An exposed β-strand poses two chemical problems for a binder: its backbone needs hydrogen-bond partners, and the side chains around it need a complementary surface. On the chagasin domain-containing protein (proteinase inhibitor family I42) from Deinococcus, those side chains mix hydrophobic, polar and charged groups, and a largely nonpolar helix lies nearby. The binder here is a nanobody. All structures and binding effects described are computed, and none is measured.

Target sequence: MKRIILLLSLPFATLLSSATTPPVVEAHALAHTFGGVLLQASFLPRGRDNLTGVWYEGGHAKLMRCSPRCEVIKKVPLEGPLMIGQDSTYRVVMAGSFRSGQRLKVMLRFDDLQLVTLTVPVND

Starting nanobody: EVQLLESGGGLVQPGGSLRLSCAASGFTFSTSSMSWVRQAPGKGPEWVSGILIDPDFIYYADSVQGRFTISRDNSKNTLYLQMNSLRAEDTAVYYCARLRVIRLSPDTYLYTIESRGQGTLVTVSS

Computed backbone of the complex, before any changes:
């Protein structure tokens, strides 16, 4: 018996041949903002990729593009190194009440079924 | 020798409900991160929901939040997906997946599919 059963409805070679390594993510902090927190992080993709979703316990973050007005978007393109934070074009915002020093579990979804979890502190 | 067997799919009207089951064997189910992944005709696979054990975390895709509920019964080695308020866009083959966890750094973990079953077809159509 020697079957490792993967996503056979999609050719396994396609999943393996795409960017199976997620972007390098360095999450620095969650900064307080109006109505919640926003993610301060840097992404270094290994090729073209997208941030397609962000979750935290009990919720789903909003991905935004601000230029200069902010709009909710479905994905953040990662075509090269990207930094996000309070003054960046792309932002990740989490609604709710968060305590300074709280460590929040955050899940990031990238292309090709890549899921990455982070533990990020909330700033003072 | 890992086996994942999905069941409970079928034809259902929009607004209807189905409960999917995944019988697991060949690994320690109670300590494994598990997920449901679906693939609609002509589309790539997408995460539906998962139970991530380390760290402990349950997630749902935006498109199913509030309508689907993932659960597990460790005494029966079974993963479940309760699907309510089904829509035409939920039509897909649903796969149960065992996840591999890779620690990338002290605070960062990567989850990838280690194994999956053959899938169960859910068709939402009037």
């Amino acid at each position: 018996m020697k079957r490792i059963i993967l996503l056979l409805s999609l050719p396994f070679a396609t999943l393996l041949s795409s960017a199976t390594t997620p972007p390098v993510v360095e999450a620095h902090a969650l900064a307080h903002t109006f109505g919640g927190v926003l993610l301060q992080a840097s992404f270094l993709p290994r090729g073209r990729d997208n941030l397609t979703g962000v979750w935290y316990e009990g919720g789903h973050a909003k991905l935004m593009r601000c230029s200069p007005r902010c709009e909710v978007i479905k994905k953040v393109p990662l075509e090269g190194p990207l930094m996000i934070g309070q003054d960046s074009t792309y932002r990740v915002v989490m609604a709710g009440s968060f305590r300074s020093g709280q460590r929040l579990k955050v899940m990031l979804r990238f292309d090709d079924l890549q899921l990455v979890t982070l533990t990020v502190p909330v700033n003072d | 020798e890992v086996q994942l067997l999905e069941s409970g799919g079928g034809l259902v009207q929009p607004g209807g409900s189905l409960r999917l089951s995944c019988a697991a064997s060949g690994f320690t189910f109670s300590t494994s991160s598990m997920s449901w992944v679906r693939q609609a005709p002509g589309k790539g696979p997408e995460w539906v929901s998962g139970i991530l054990i380390d760290p402990d975390f349950i997630y749902y895709a935006d498109s199913v939040q509030g309508r689907f509920t993932i659960s597990r019964d460790n005494s029966k080695n079974t993963l479940y997906l309760q699907m309510n308020s089904l829509r035409a866009e939920d039509t897909a083959v649903y796969y149960c997946a065992r996840l591999r966890v890779i620690r990338l750094s002290p605070d960062t973990y990567l989850y990838t599919i280690e194994s999956r079953g053959q899938g169960t077809l859910v068709t939402v159509s009037s």

Numbering is sequential along each chain and follows no antibody scheme. At the start, the binder's CDR3 pairs with the strand, joining the backbones of D107, Y109 and Y111 to those of target T119, T117 and L115. CDR2 lies against target K105 and M107, and the framework covers target L113. Each step makes swaps in the template, the best binder so far.

Step 1 combines Y109S and T112H. Y109 pairs with target T117, while T112 only grazes target Q114. Predicted affinity is essentially unchanged, and the template stays. The pose shifts, but serine keeps the backbone bond, which evidently needs no aromatic ring.

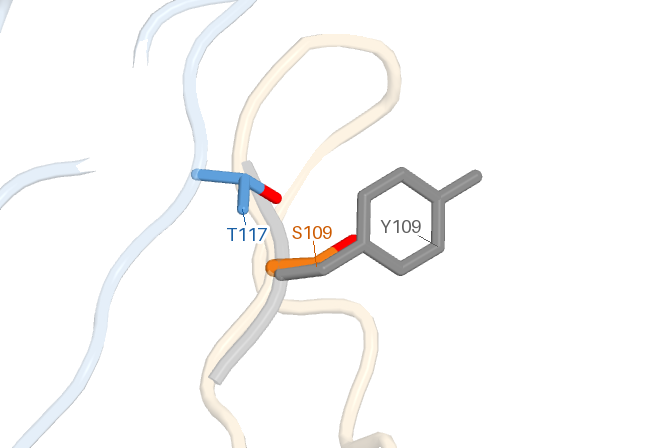
Y109S beside target T117, with the old side chain gray, the new one orange and target residues blue. Throughout, dashed lines are the polar contacts of just the one model drawn; the text follows the consensus of the predictions, so the two can differ.

Step 2 joins Y109S, opposite target T117, to L99Y, whose leucine has no steady partner. Predicted affinity increases, and both swaps enter the template. Y99 rests on target L115, and binder V37 and I113 now meet target L113. Better coverage of these leucines is a plausible cause, although the tyrosine is not tested alone.

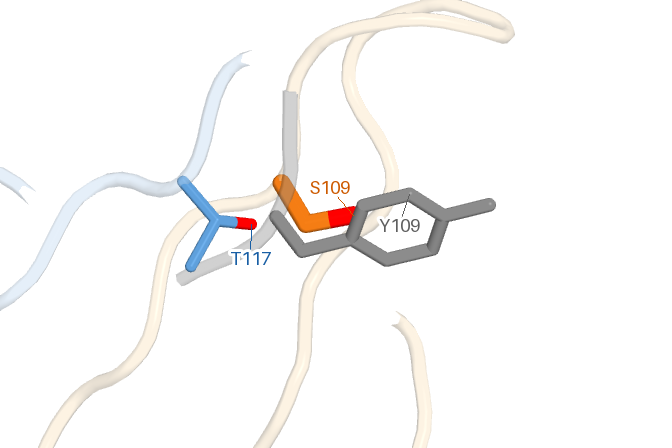
Y109S opposite target T117.

Step 3 makes Y99G, D107S, S109A and L110T. Y99 touches target L115, D107 forms a salt bridge with target R103, S109 pairs with the strand, and L110 lies on target P22. The result is a large predicted loss. The backbone bonds survive, but the ring contact and salt bridge vanish and T110 only brushes the proline, suggesting that strand pairing needs support from side chains.

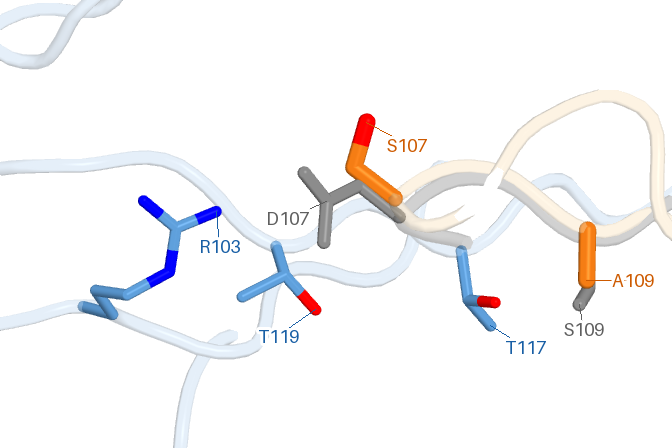
D107S and S109A with target R103, T117 and T119.

In step 4, Y59F, D107Y and T108D replace residues that touch, respectively, target W55 and M107, R103 and T119, and L118. Predicted affinity decreases. F59 adds target L115 and D108 bonds to the backbone of target T119, but Y107 loses both the salt bridge and its backbone bond, possibly fraying this end of the pairing.

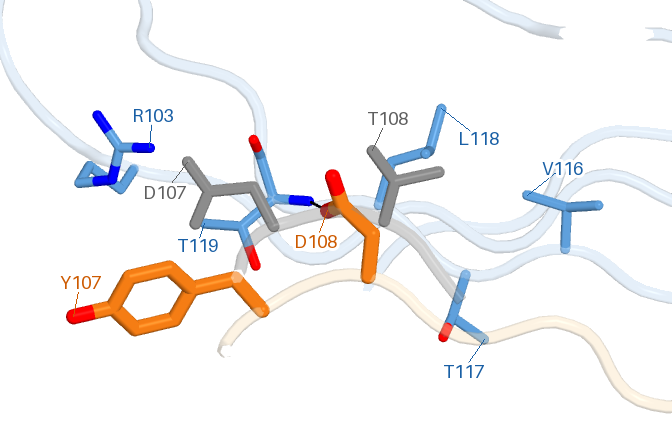
D107Y and T108D near target R103, L118 and T119.

Step 5 tries Y99L and L110R, at the contacts with target L115 and P22. The pair is predicted to be tolerated, with no clear gain, so the template stands. R110 still lies on the proline, presumably through its aliphatic stem. L99 loses contact, but binder Y59 reaches target L115, which may compensate.

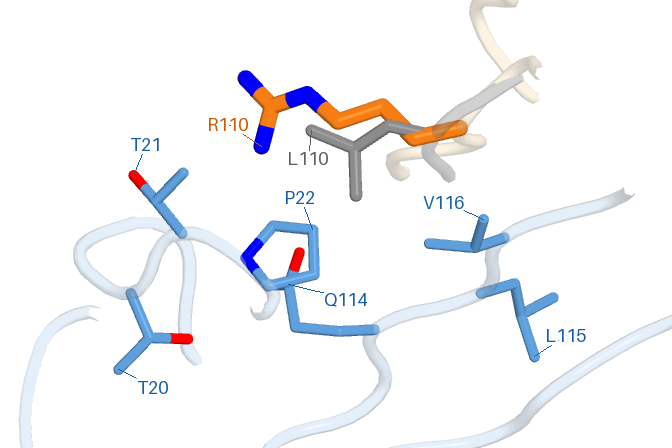
L110R among target T20, T21, P22 and V116.

Step 6 introduces F57W, where phenylalanine touches target E57 and K105, and D107G, at the bridge to target R103. Together they are predicted to be damaging. W57 spreads over target K105, V106 and M107, while G107 keeps only its backbone bond. Either the bulkier ring or glycine's flexibility could be responsible.

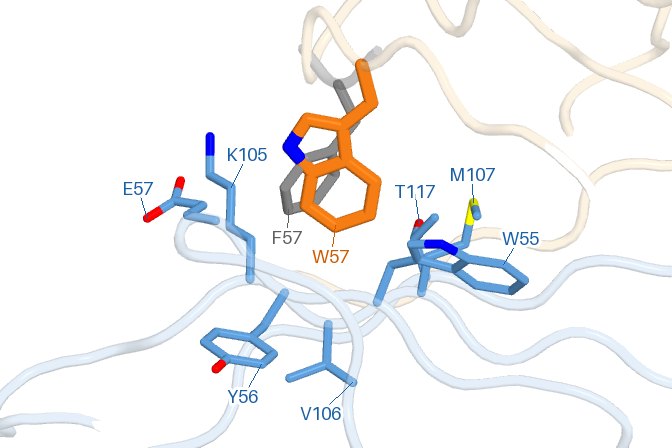
F57W with target E57, K105, V106 and M107.

Step 7 applies F57L, D107S, S109A and L110F to residues whose target partners include K105, R103, T117 and P22, in that order. A predicted loss follows. The strand pairing holds, but L57 leaves the lysine, S107 cannot form the salt bridge, and F110 leaves the proline. Several small losses may be adding up.

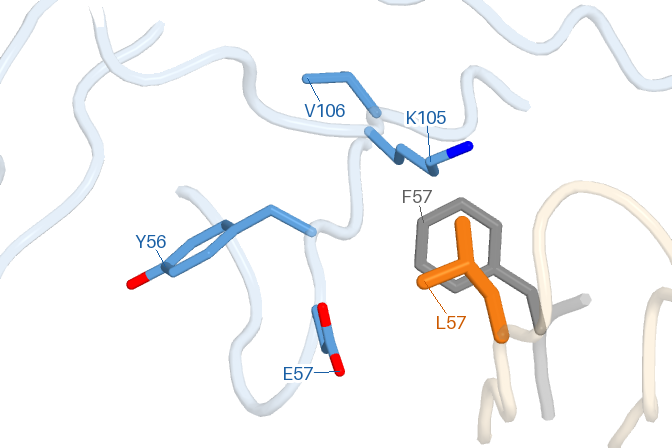
F57L near target Y56, E57, K105 and V106.

Step 8 makes F57S, Y99V and L110V, replacing residues that lie against target E57 and K105, L115, and P22. Predicted affinity decreases sharply. No reliable pose emerges, so contacts cannot explain the result.

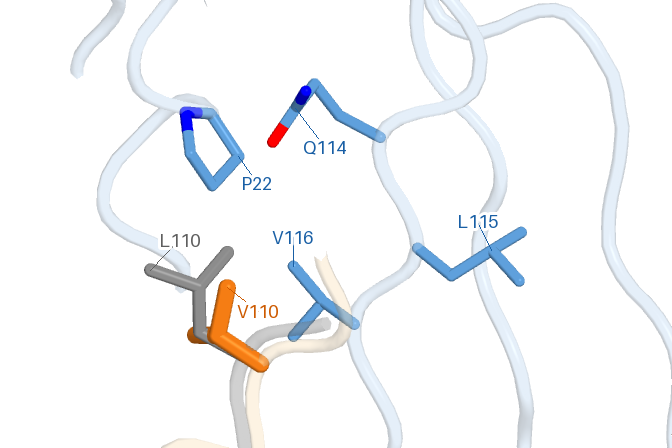
L110V with target P22, Q114, L115 and V116.

Step 9 brings L104I, D107S, L110S and E114A. L104 and E114 have no steady partners, D107 engages target R103 and T119, and L110 touches target P22. The set is predicted to be advantageous and becomes the template. The serines maintain contact with target T119 and P22, while I104 and A114 remain unengaged. The salt bridge is therefore dispensable in this setting, but no new contact accounts for the gain.

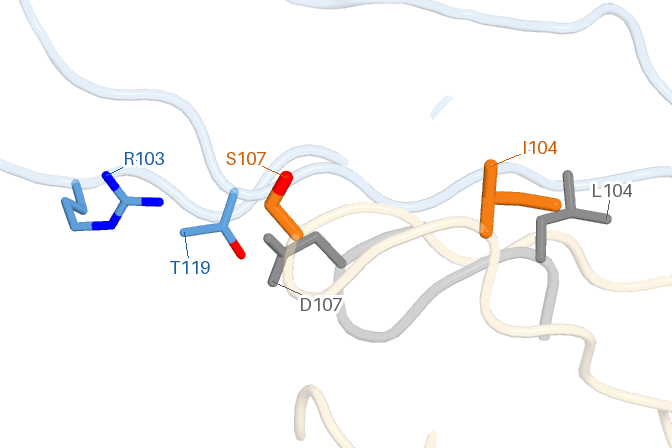
D107S and L104I with target R103 and T119.

Step 10 combines L52D, T108N, Y111N and I113F. L52 touches target L115, T108 target L118, Y111 target L115 and T117, and I113 target L16 and L113. The predicted loss is large. N108, N111 and F113 each add a hydrogen bond, yet D52 loses contact and F113 leaves target L113. The new polar bonds apparently fail to repay the lost packing.

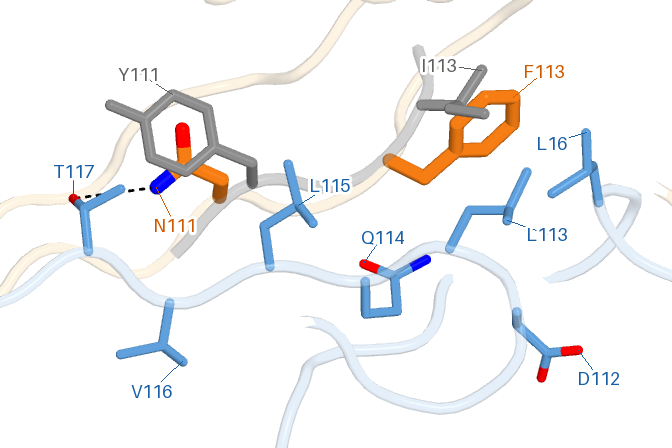
Y111N and I113F beside target L16 and the stretch from D112 to T117.

Step 11 combines T31S, I53D and I113L. Of the old residues, only I113 steadily touches the target, at L16 and L113. Predicted affinity increases, and all three swaps pass into the template. D53 forms a salt bridge with target K105 and a hydrogen bond with target T117, while binder L113 settles against target F12 and L113. Binder Y99 and Y111 also gain hydrogen bonds, to the target's L113 backbone and T117 respectively, and S31 stays unengaged. Charge pairing is an attractive explanation, but it cannot be separated from the repacking.

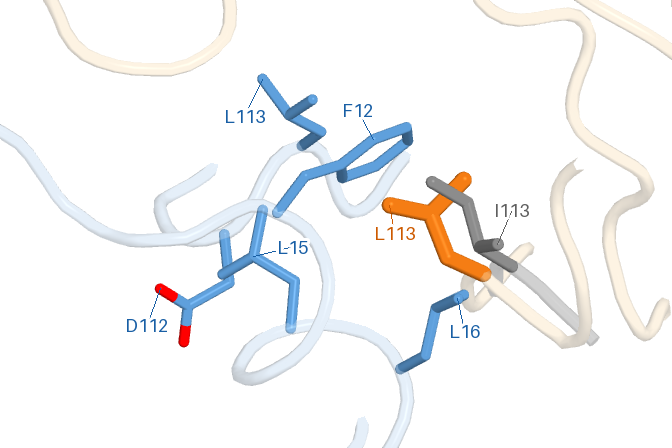
I113L among target F12, L15, L16 and L113.

Step 12 makes L113W, A114T and S115V. Binder L113 sits against target F12 and L113, and the other two skim target L16. The set is predicted to be severely damaging. W113 reaches target L16, S17 and S18 but leaves F12, and the framework loses contacts with target L10 and L15. The indole may be too large to preserve the fit against the helix.

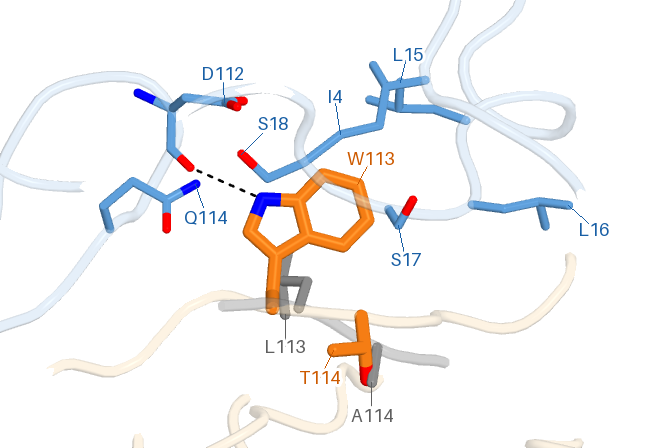
L113W and A114T near target L16, S17, S18 and D112.

Step 13 pairs D53E with S115V, altering the partner of target K105 and T117 and a serine that skims target L16. Predicted affinity decreases. V115 picks up target A13, but E53 has no steady contact, and binder Y111 loses its bond to target T117. Since the charge is conserved, glutamate's extra methylene probably misplaces the carboxylate.

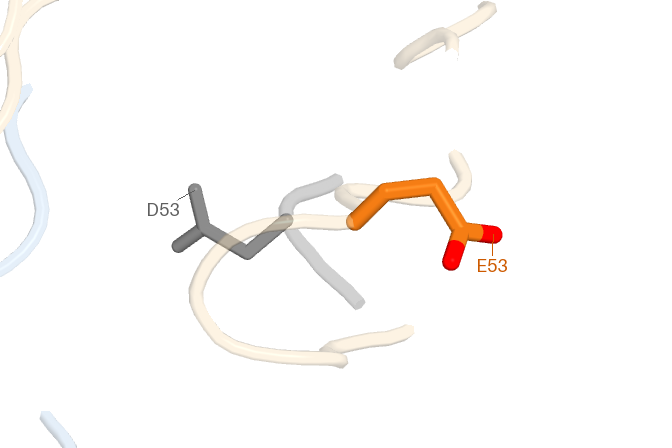
D53E, with the old binder laid onto the new pose and no target residue near enough to draw.

Step 14 installs L52W and Y99W. Both old residues touch target L115; L52 also meets target M107, and Y99 bonds to the backbone of target L113. A large predicted loss results. The tryptophans keep the same packing partners, but that hydrogen bond disappears and binder L113 parts from target L113, perhaps through crowding.

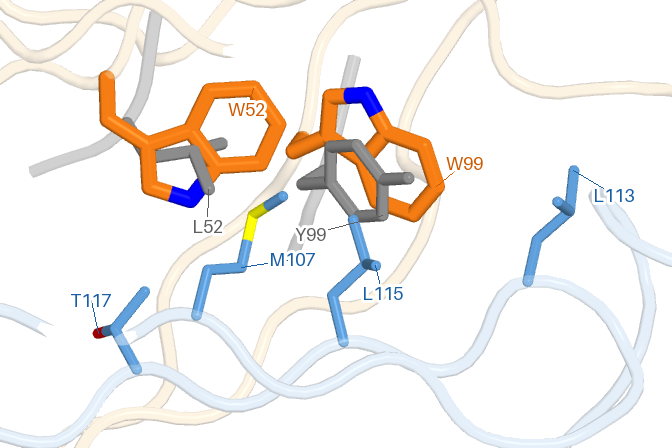
L52W and Y99W with target M107, L113, L115 and T117.

Step 15 tries S107I and Y111Q. S107 pairs with target T119, while Y111 both covers and bonds to target L115 and T117. Predicted affinity decreases steeply. Backbone pairing persists and I107 adds packing, but Q111 no longer engages target T117, and binder L52 leaves target M107 and L115. The tyrosine may help organize this whole patch.

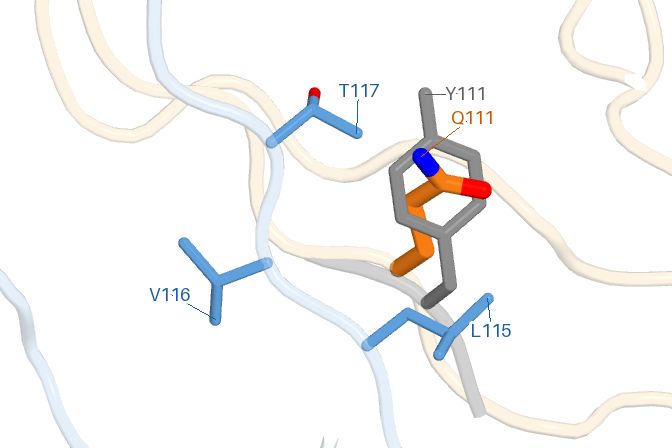
Y111Q beside target L115, V116 and T117.

Step 16 restores four starting residues through Y99L, S107D, S109Y and S110L, at contacts with target L113 and L115, T119, T117, and P22. This is predicted to be strongly damaging. The bridge to target R103 returns, but L99 is unengaged, the pose shifts, and binder W47 leaves target W55 and M107. The recovered charge pair seems unable to offset these changes.

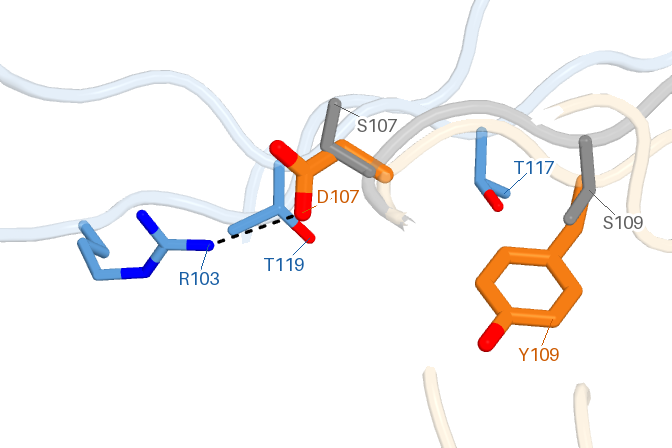
S107D and S109Y with target R103, T117 and T119.

Step 17 makes S31T, Y99L, S110Y and A114E. S31 has no partner, Y99 holds target L113 and L115, S110 touches target P22, and A114 grazes target L16. The predicted loss is again large. Y110 adds target V116 and a bond to the backbone of target P23, but T31, L99 and E114 make no steady contact. Removing Y99 may cost more than in step 5 because it now supplies a hydrogen bond, though the other swaps could contribute.

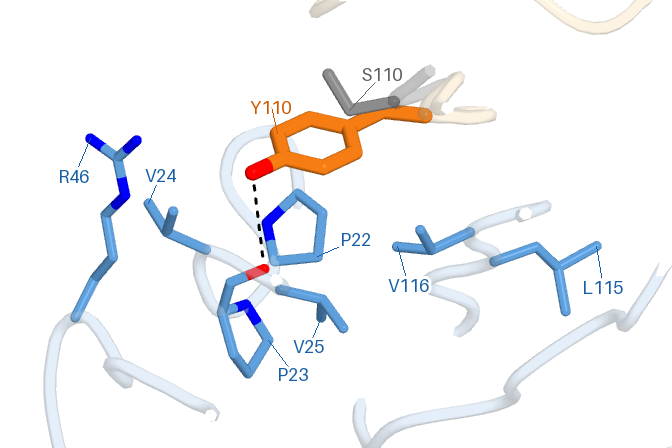
S110Y near target P22, P23 and V116.

Step 18 pairs L52K with Y111W. L52 lies on target M107 and L115, and Y111 on target L115 and T117. Predicted affinity decreases greatly. W111 reproduces the tyrosine's contacts, whereas K52 merely brushes target T117. A charge at a hydrophobic patch is the likelier cause, although the larger ring may share the blame.

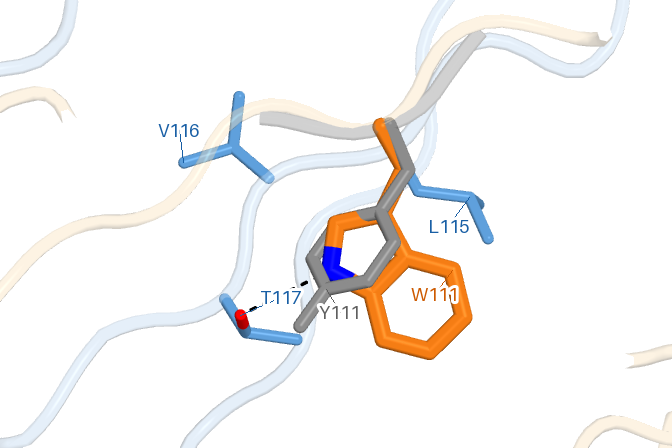
Y111W beside target L115, V116 and T117.

The best design is the template from step 11, carrying T31S, I53D, L99Y, L104I, D107S, Y109S, L110S, I113L and E114A. It shows a large predicted gain over the start, and its interface is modelled with confidence.

Final nanobody: EVQLLESGGGLVQPGGSLRLSCAASGFTFSSSSMSWVRQAPGKGPEWVSGILDDPDFIYYADSVQGRFTISRDNSKNTLYLQMNSLRAEDTAVYYCARYRVIRISPSTSSYTLASRGQGTLVTVSS

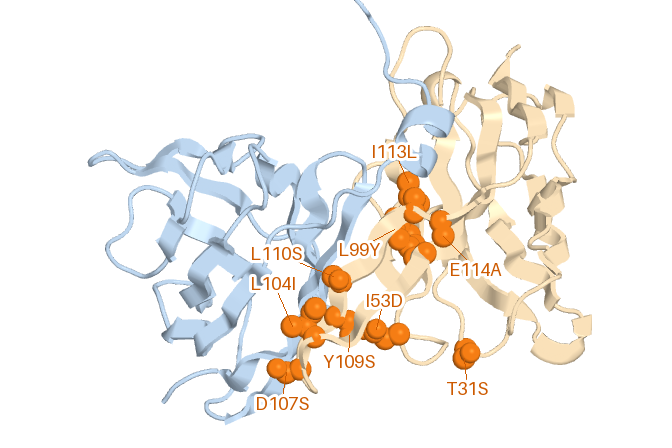
The final complex, with the target pale blue, the binder pale orange and side chains that differ from the start as orange spheres.

The predictions favor a binder that pairs the backbone of positions 107, 109 and 111 with the target strand and covers the neighboring hydrophobic side chains. Serine suffices at 107, 109 and 110. Tyrosines at 99 and 111 combine packing on target L115 with hydrogen bonds, and a short acidic side chain at 53 suits target K105 and T117. Leucine fits at 52, against target M107 and L115, and at 113, where it joins the framework around target F12. Binder W47, F57 and Y59 provide aromatic cover for target W55, K105 and M107.

Because the swaps come in groups, the cautions are inferences. The predictions disfavor designs with a charge at 52, a longer acid at 53, replacements for F57, amide side chains at 111, or bulkier aromatic residues at 52, 99 and 113. Added contacts tend to bring no predicted benefit when they displace the central packing and its hydrogen bonds.